# Nanobody edits against a Listeria DUF4352 protein

A tyrosine stands out from a strand of the target, a DUF4352 domain-containing protein from Listeria, offering both an aromatic face and a hydroxyl. Around it lie hydrophobic side chains and several lysines. The binder is a nanobody (VHH), and both chains are numbered sequentially rather than by an antibody scheme.

Target sequence: MAVGLLGACSPDSSENTDKEKRFSNKTEQKEKATNDLNKPVVVDGIELAVKQEETTDIKKDKETKRLYSFNISGKNVSSTNKGLGSIDFQLKTTKGKIIKVDDSLATFGNEIKKDKTIKGKAYFSVNANEKVSEIEYKPVDDVLVAWKIK

Starting nanobody: DVQLVESGGGLVNPGGSLRLSCAASGRSVSTLDMGWFRQAPGKEREFVVAISWSGTPIDAVSLEGRFTISRDNAKNTVYLQINSLRPEDTAVYYCASNTDPSIGSLVKPAGVDYWGQGTLVTVSS

Structure prediction before any mutation:
């Protein structure tokens, strides 16, 4: 398995905190924005898949907005209950601005029991003059995964 | 299941106004995303306006704000107000809905779960 990092990267390495300190400092900073949108990643005990749907321009609040749409699927691959919801995601523009989910258009969130999966949609209303570079998974204070978007 | 019945179409003069109605049954409109599409002769069905279950409206960019959706929960009905009518507004107007609250899906015909049968609006030239 020459490149088995995606499917073989196990979050059960929680016992390797000393090694993970040095490893996470180097790995997380370097390549967060290179993850493939249609392939699952395992992060914090969740097998997480983020699929981008076609963007659409709309009028909202009398302004032209670009509607970014994502299908999100999360399977709990840990031994404890996990939370996942649309609020855990954000977009980042090429200039570094953070755009929060537009919960007026859709929201989802629930507890995921062991071996269960939840699915939901996240929408972001973005000013048409802003260029978005990535969607990020940030359940608490840190961005844990980032995907480059189209 | 959700059933949608449009009414209020007819012949109008240019510059006039018309209000279309869509009566819903099977579920309360307060739990649905609701929208309007139209199909002019020889053209594909196009998005006009939608309103989320929480009351947030979105509009098609090309229609210049002449189309307003509103909702009356007590009558289980949504309305389309069309102002400053032009001959190019001549079309069959369709009410549309999704049962899972996902208004972003209502901006495209393929994302619609339930359609009405349509009501014809003709703007004289």

Every structure here, and every gain, loss or tie, is a computational estimate rather than a measurement.

That tyrosine, the target's Tyr123, initially hydrogen-bonds to binder Ser102 in CDR3, while CDR2 lies along target residues 58 to 60. Each variant is compared with the parent, the best design so far, and its edits are kept only if it comes out ahead. All edits are in the binder.

## Ile58Asp and Ser105Tyr

Ile58 in CDR2 rests against the target's Ile58 and Lys60, and Ser105 in CDR3 grazes target Lys121 and Tyr123. The variant comes out behind in the prediction, with no reliable binding mode. A carboxylate may suit the hydrophobic contact poorly, though the tyrosine could also be responsible.

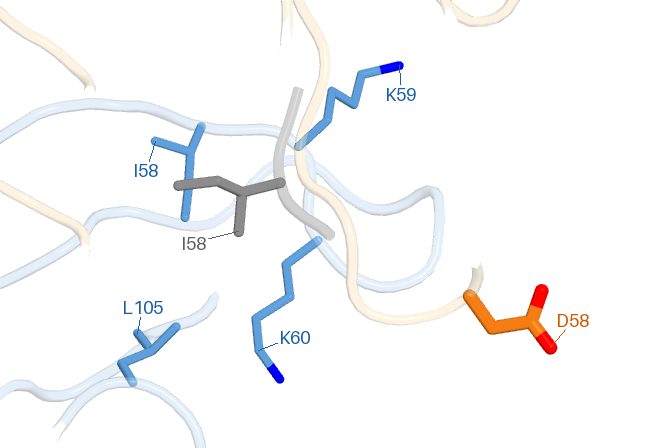
Ile58Asp overlaid on the parent's pose near target Ile58 and Lys60, with the old side chain gray, the new one orange and target residues blue. Only one of the repeated predictions is pictured each time, with dashes for its possible hydrogen bonds; only those that persist from model to model count as bonds in the text.

## Gly104Trp

Gly104 in CDR3 makes only glancing contact with target Leu67 and Tyr123. The calculation disfavors tryptophan here and cannot place the binder with confidence. Its large double ring may not fit this arrangement of the loop.

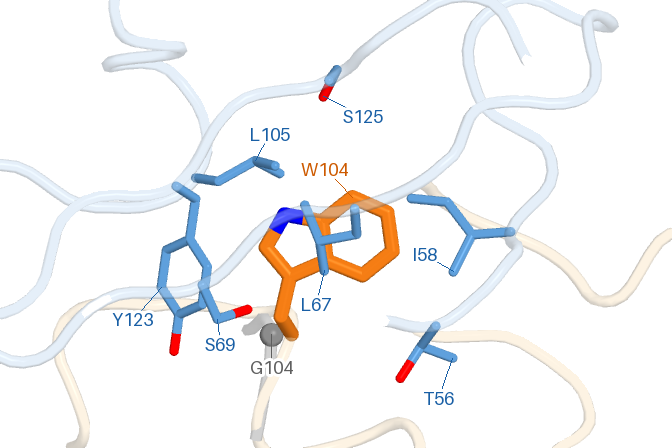
Gly104Trp overlaid on the parent's pose, near target Ile58, Leu67 and Tyr123.

## Thr56Arg and Asp59Thr

In CDR2, Thr56 brushes target Lys60 and Ser104, while Asp59 lies against target Lys59 and shares a backbone hydrogen bond with it. Predicted affinity decreases, and the docking becomes uncertain. Adding positive charge and removing negative charge beside two lysines is a plausible cause.

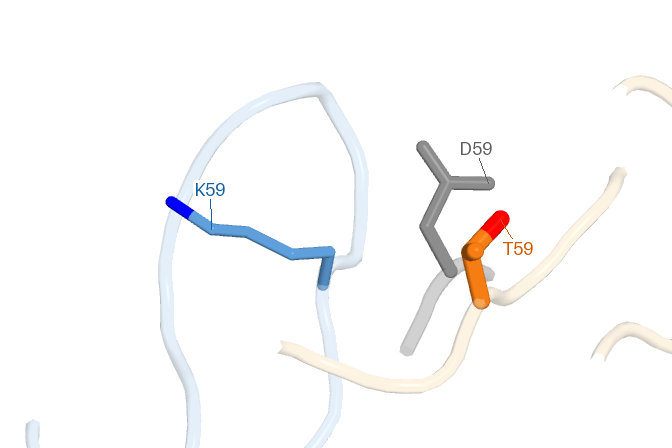
Asp59Thr beside target Lys59.

## Ser102Gly and Gly104Phe

These CDR3 edits replace the serine bonded to target Tyr123 and the glycine that skims target Leu67 and Tyr123. The pair is disfavored by the calculation, and no dependable complex emerges. Glycine cannot make the serine's side-chain bond, but that loss cannot be separated from the phenylalanine's effect.

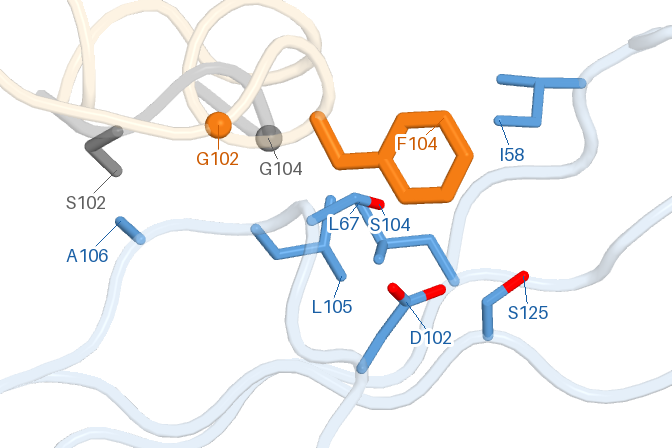
Gly104Phe and Ser102Gly near target Ile58, Leu67 and Leu105.

## Ser102Asp and Gly104Asp

The same two residues, both near target Tyr123, become aspartates. This variant falls behind in the prediction and lacks a trustworthy pose. Two neighboring carboxylates may be costly to strip of water on a partly hydrophobic surface.

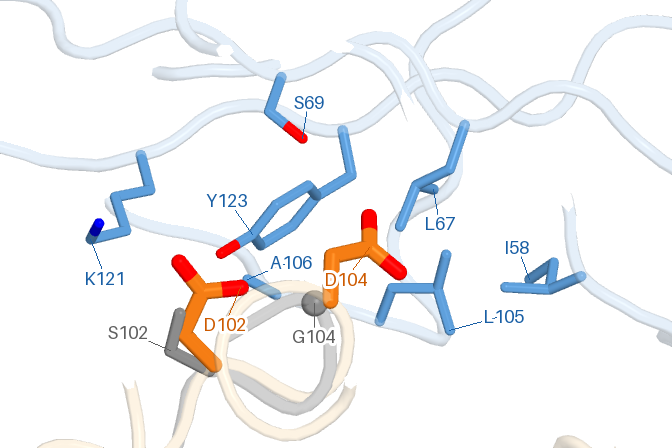
Gly104Asp and Ser102Asp overlaid on the parent's pose, near target Leu67, Leu105 and Tyr123.

## Ile58Leu and Lys108Asn

Binder Ile58 contacts the target's Ile58 and Lys60, and Lys108 in CDR3 just reaches target Glu54 and Thr56. Predicted affinity drops, and the binder's placement is unresolved. Leucine stays hydrophobic but branches differently, while asparagine loses length and charge. Either could matter.

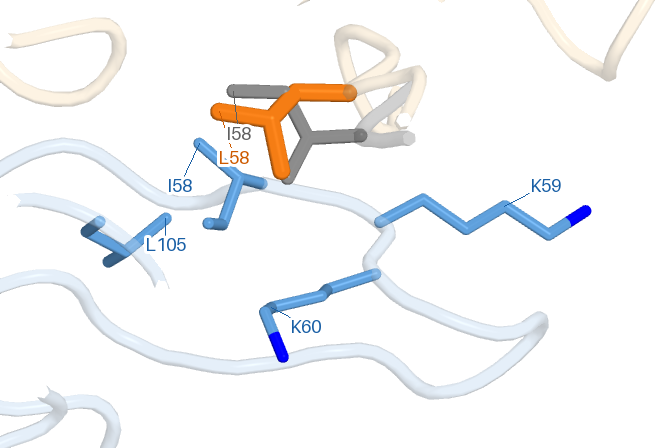
Ile58Leu near target Ile58, Lys60 and Leu105.

## Asp59Ile and Val107Met

Asp59 pairs with the backbone of target Lys59, and Val107 in CDR3 leans on target Thr56. The calculation favors the parent and gives no convincing pose for the variant. Isoleucine could in principle keep the backbone bond, so the cause is unclear.

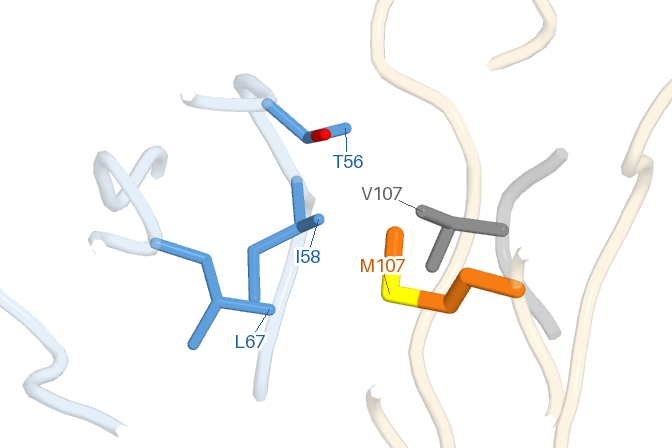
Val107Met near target Thr56, Ile58 and Leu67.

## Thr56Ile and Ile58Val

In CDR2, Thr56 lightly meets target Lys60 and Ser104, and Ile58 sits against the target's Ile58 and Lys60. The variant comes out behind in the prediction, without a well-defined complex. Valine may cover the target's isoleucine less fully, though the edit at 56 may contribute.

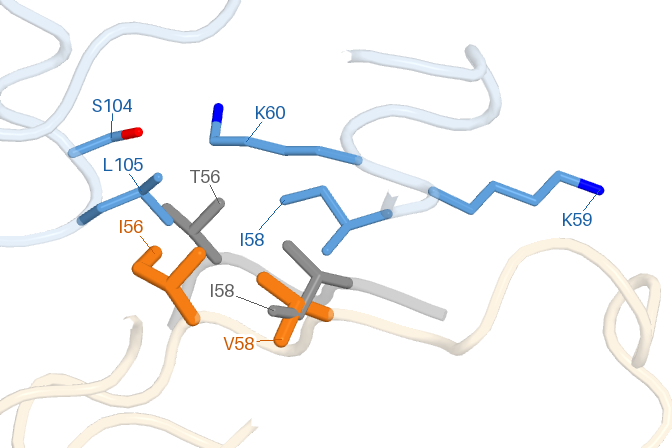
Ile58Val and Thr56Ile near target Ile58, Lys60 and Ser104.

## Gly104Tyr and Lys108Tyr

Both CDR3 residues have only marginal contacts, Gly104 with target Leu67 and Tyr123, and Lys108 with target Glu54 and Thr56. Predicted affinity increases, and this variant becomes the parent.

The pose shifts. Tyr104 lies against the target's Ile58, Leu67, Tyr123 and Ser125 and hydrogen-bonds to its Lys60. Tyr108 covers target Leu67, Ser69 and Tyr123 and bonds to the backbone of target Glu54. Binder Val61 gains a backbone bond with target Asp57, and binder Ser105 bonds to target Tyr123, while binder Ile103 leaves target Leu105.

The rings probably bury hydrophobic surface while their hydroxyls find polar partners. Bulk at 104 is evidently acceptable in this setting, but neither tyrosine can be credited alone.

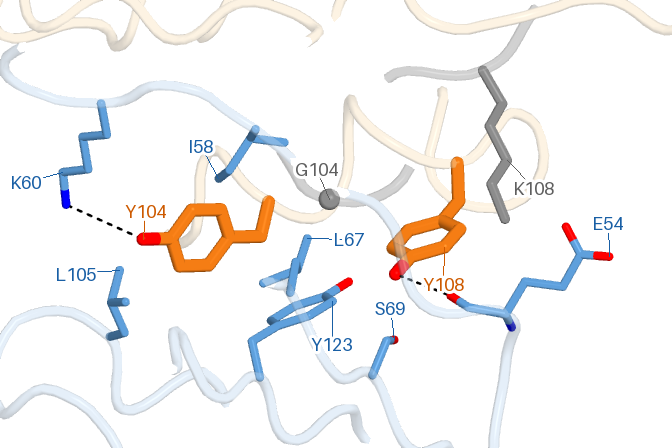
Gly104Tyr and Lys108Tyr among target Glu54, Ile58, Lys60, Leu67 and Tyr123.

## Ser102Gly and Ser105Arg

In CDR3, Ser102 now rests on target Tyr123, and Ser105 hydrogen-bonds to it. The calculation disfavors the change. Gly102 only grazes target Ser104, and Arg105 lies against target Leu105. Binder Tyr104 loses target Lys60 and Tyr123, and Tyr108 loses its bond to target Glu54. New contacts from binder Phe47, Thr56 and Val107 apparently fail to compensate.

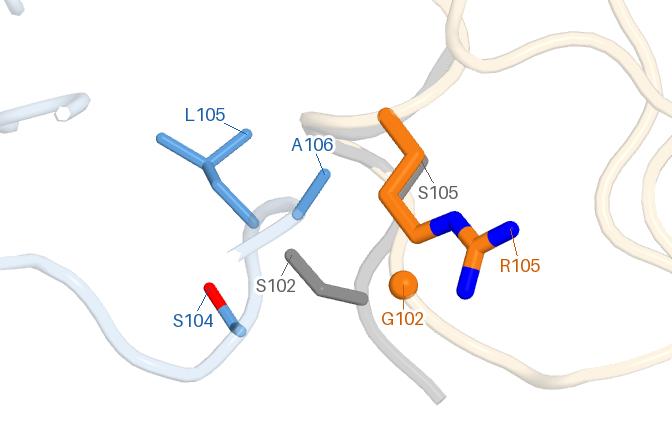
Ser105Arg and Ser102Gly near target Ser104, Leu105 and Ala106, with the parent overlaid on the new pose.

## Gly111Leu

Gly111 in CDR3 has no lasting contact with the target. Leucine comes out ahead in the prediction and is carried forward. It settles against target Tyr123, probably burying more of the ring.

Binder Phe47, Thr56 and Ser102 gain contacts with target Ile58, Lys60 and Ser104, respectively. Binder Tyr104 loses target Lys60 and Tyr123, and Ser105 loses its bond to target Tyr123, so these interactions appear dispensable here.

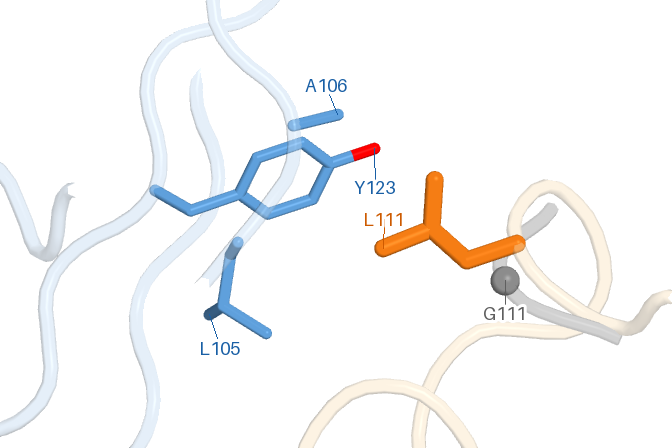
Gly111Leu near target Leu105, Ala106 and Tyr123, with the parent overlaid on the new pose.

## Asp59Pro and Ser102Asp

Asp59 in CDR2 holds the backbone bond to target Lys59, and Ser102 in CDR3 touches target Ser104. Predicted affinity decreases sharply. Pro59 keeps the backbone bond, though binder Thr56 loses target Lys60. The new aspartate hydrogen-bonds to target Ser104 but sits close to the target's own Asp102. Repulsion is a likely cause, and proline's rigidity may add to it.

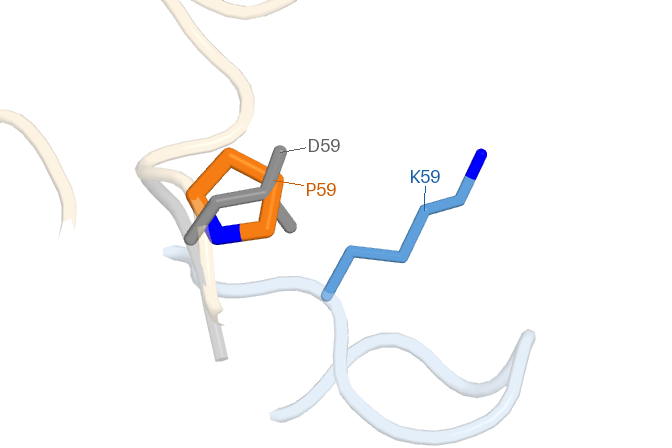
Asp59Pro beside target Lys59.

## Thr56Arg and Leu111Arg

Thr56 in CDR2 contacts target Lys60, and Leu111 in CDR3 covers target Tyr123. The variant comes out far behind in the prediction, and no credible pose remains. Both edits add positive charge to a binder facing a lysine-rich site, and one removes the leucine that helped on its own.

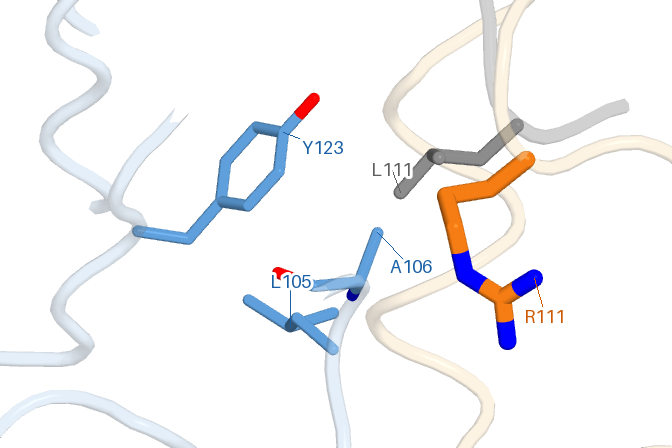
Leu111Arg near target Leu105, Ala106 and Tyr123.

## Thr56Ser and Ser102Gly

These edits shorten the CDR2 side chain touching target Lys60 and the CDR3 side chain touching target Ser104. Predicted affinity is essentially unchanged, so the parent stays. Ser56 has no persistent contact and Gly102 only a faint one, while binder Tyr104 gains target Ser125 and Leu111 gains target Ala106. The lost contacts seem minor or easily offset.

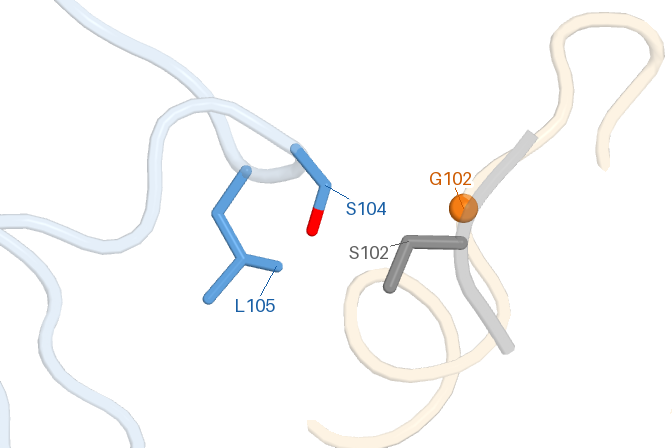
Ser102Gly near target Ser104 and Leu105.

## Asp59Asn

Asp59 in CDR2 meets target Lys59 through a backbone hydrogen bond. The calculation rates asparagine about level with the parent, and the edit is not kept. The bond persists, which suggests that the main chain matters more here than the charge.

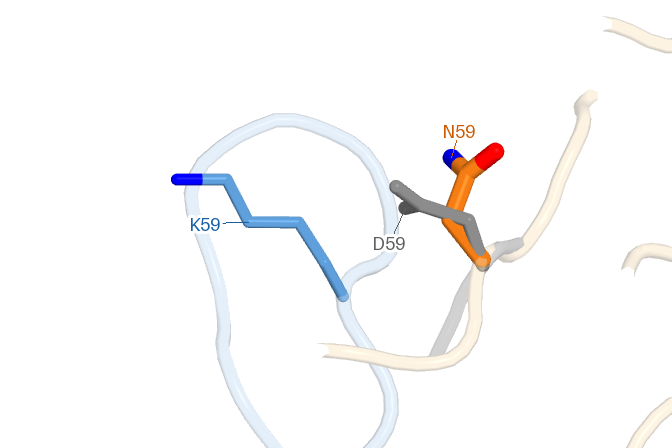
Asp59Asn beside target Lys59.

## Tyr104Leu and Tyr108Asn

Both CDR3 tyrosines lie on target Leu67. Tyr108 also contacts target Ser69 and Tyr123 and now bonds to the backbone of target Tyr68. Replacing them is disfavored by the calculation. Leu104 keeps the Leu67 contact, but Asn108 only skims target Ser69 and Tyr123. This points to the ring at 108 as the larger loss, although neither edit is isolated.

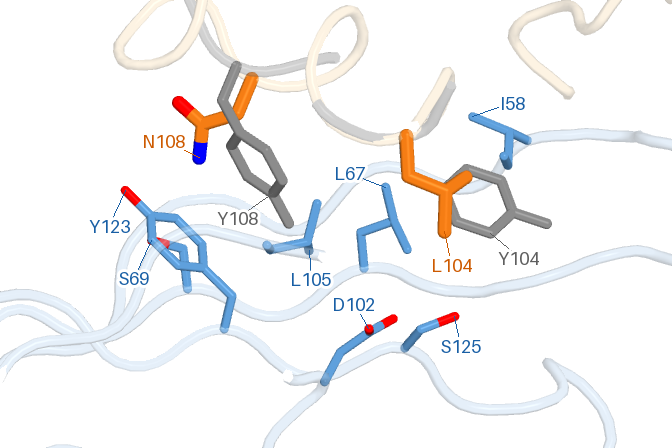
Tyr104Leu and Tyr108Asn near target Leu67, Ser69 and Tyr123.

## Pro57Trp and Ile58Phe

In CDR2, Pro57 brushes target Lys59 and Lys60, and Ile58 rests against the target's Ile58 and Lys60. The prediction puts this variant behind. Trp57 makes little contact, Phe58 keeps the same partners, and binder Val107 loses target Ile58, although binder Ser102 gains a bond to the backbone of target Ser104. The added bulk may disturb the fit without burying much more surface.

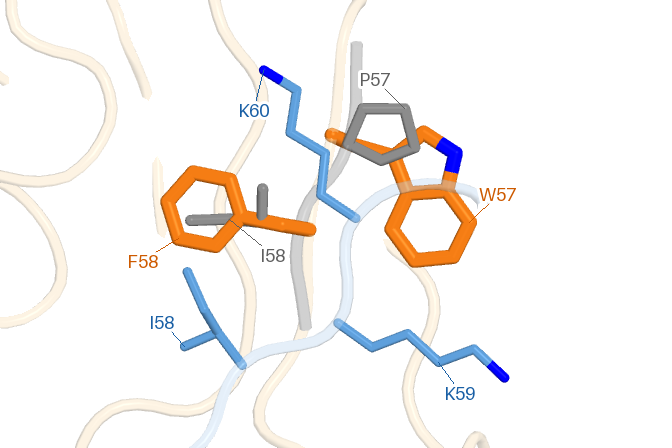
Ile58Phe and Pro57Trp near target Ile58, Lys59 and Lys60.

## Asp100Arg and Ala110Glu

In CDR3, Asp100 grazes target Ser104 and Ala110 grazes target Lys121. Predicted affinity increases greatly, and both edits are kept. Glu110 lies along target Lys121, forms a salt bridge with it and hydrogen-bonds to target Tyr123. Binder Tyr104 gains target Lys65, and Leu111 gains target Ala106.

The glutamate's length and charge offer the clearest explanation. Arg100 has no stable target contact, but an indirect contribution cannot be excluded.

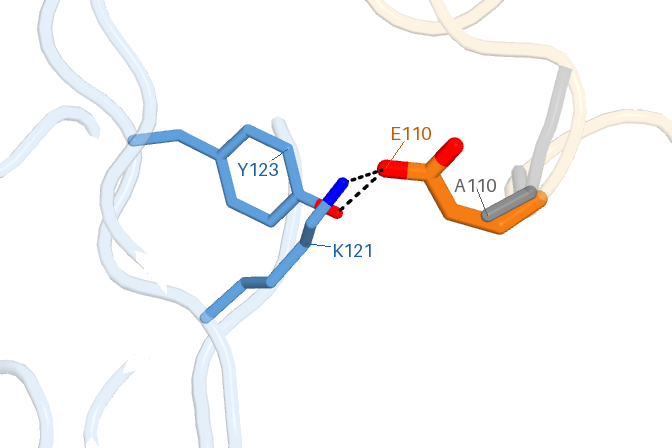
Ala110Glu beside target Lys121 and Tyr123.

## The resulting design

The best design carries Asp100Arg, Gly104Tyr, Lys108Tyr, Ala110Glu and Gly111Leu, all in CDR3. It comes out far ahead of the start in the prediction, with a confidently modelled interface.

Final nanobody: DVQLVESGGGLVNPGGSLRLSCAASGRSVSTLDMGWFRQAPGKEREFVVAISWSGTPIDAVSLEGRFTISRDNAKNTVYLQINSLRPEDTAVYYCASNTRPSIYSLVYPELVDYWGQGTLVTVSS

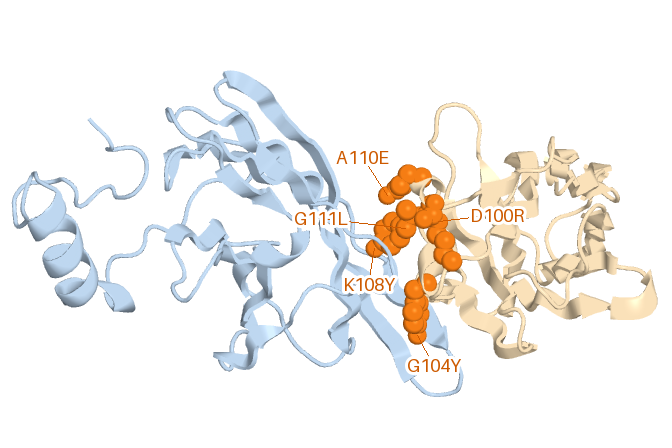
The whole final complex, with the target pale blue, the binder pale orange and the side chains that differ from the start as orange spheres.

## What the predictions favor

The predictions favor surrounding target Tyr123 with an aromatic ring at binder position 108, a hydrophobic side chain such as leucine at 111, and a glutamate at 110 that also pairs with target Lys121. Binder Tyr104 and Val107 extend the coverage over target Leu67 and Ile58.

The target's Ile58 is also enclosed by binder Phe47, Ile58 and Val61, while binder residues 59 and 61 make backbone bonds to target Lys59 and Asp57. Isoleucine is the safest choice at binder 58, since every replacement is disfavored, though always alongside another edit. Position 59 accepts aspartate or asparagine, and small neutral residues suffice at 56 and 102.

The calculations argue against tryptophan at 104 in the starting loop. With less certainty, because the edits come in pairs, they also argue against aspartate at 102, arginine at 56, 105 or 111, bulky rings at 57 and 58, and a small polar residue at 108.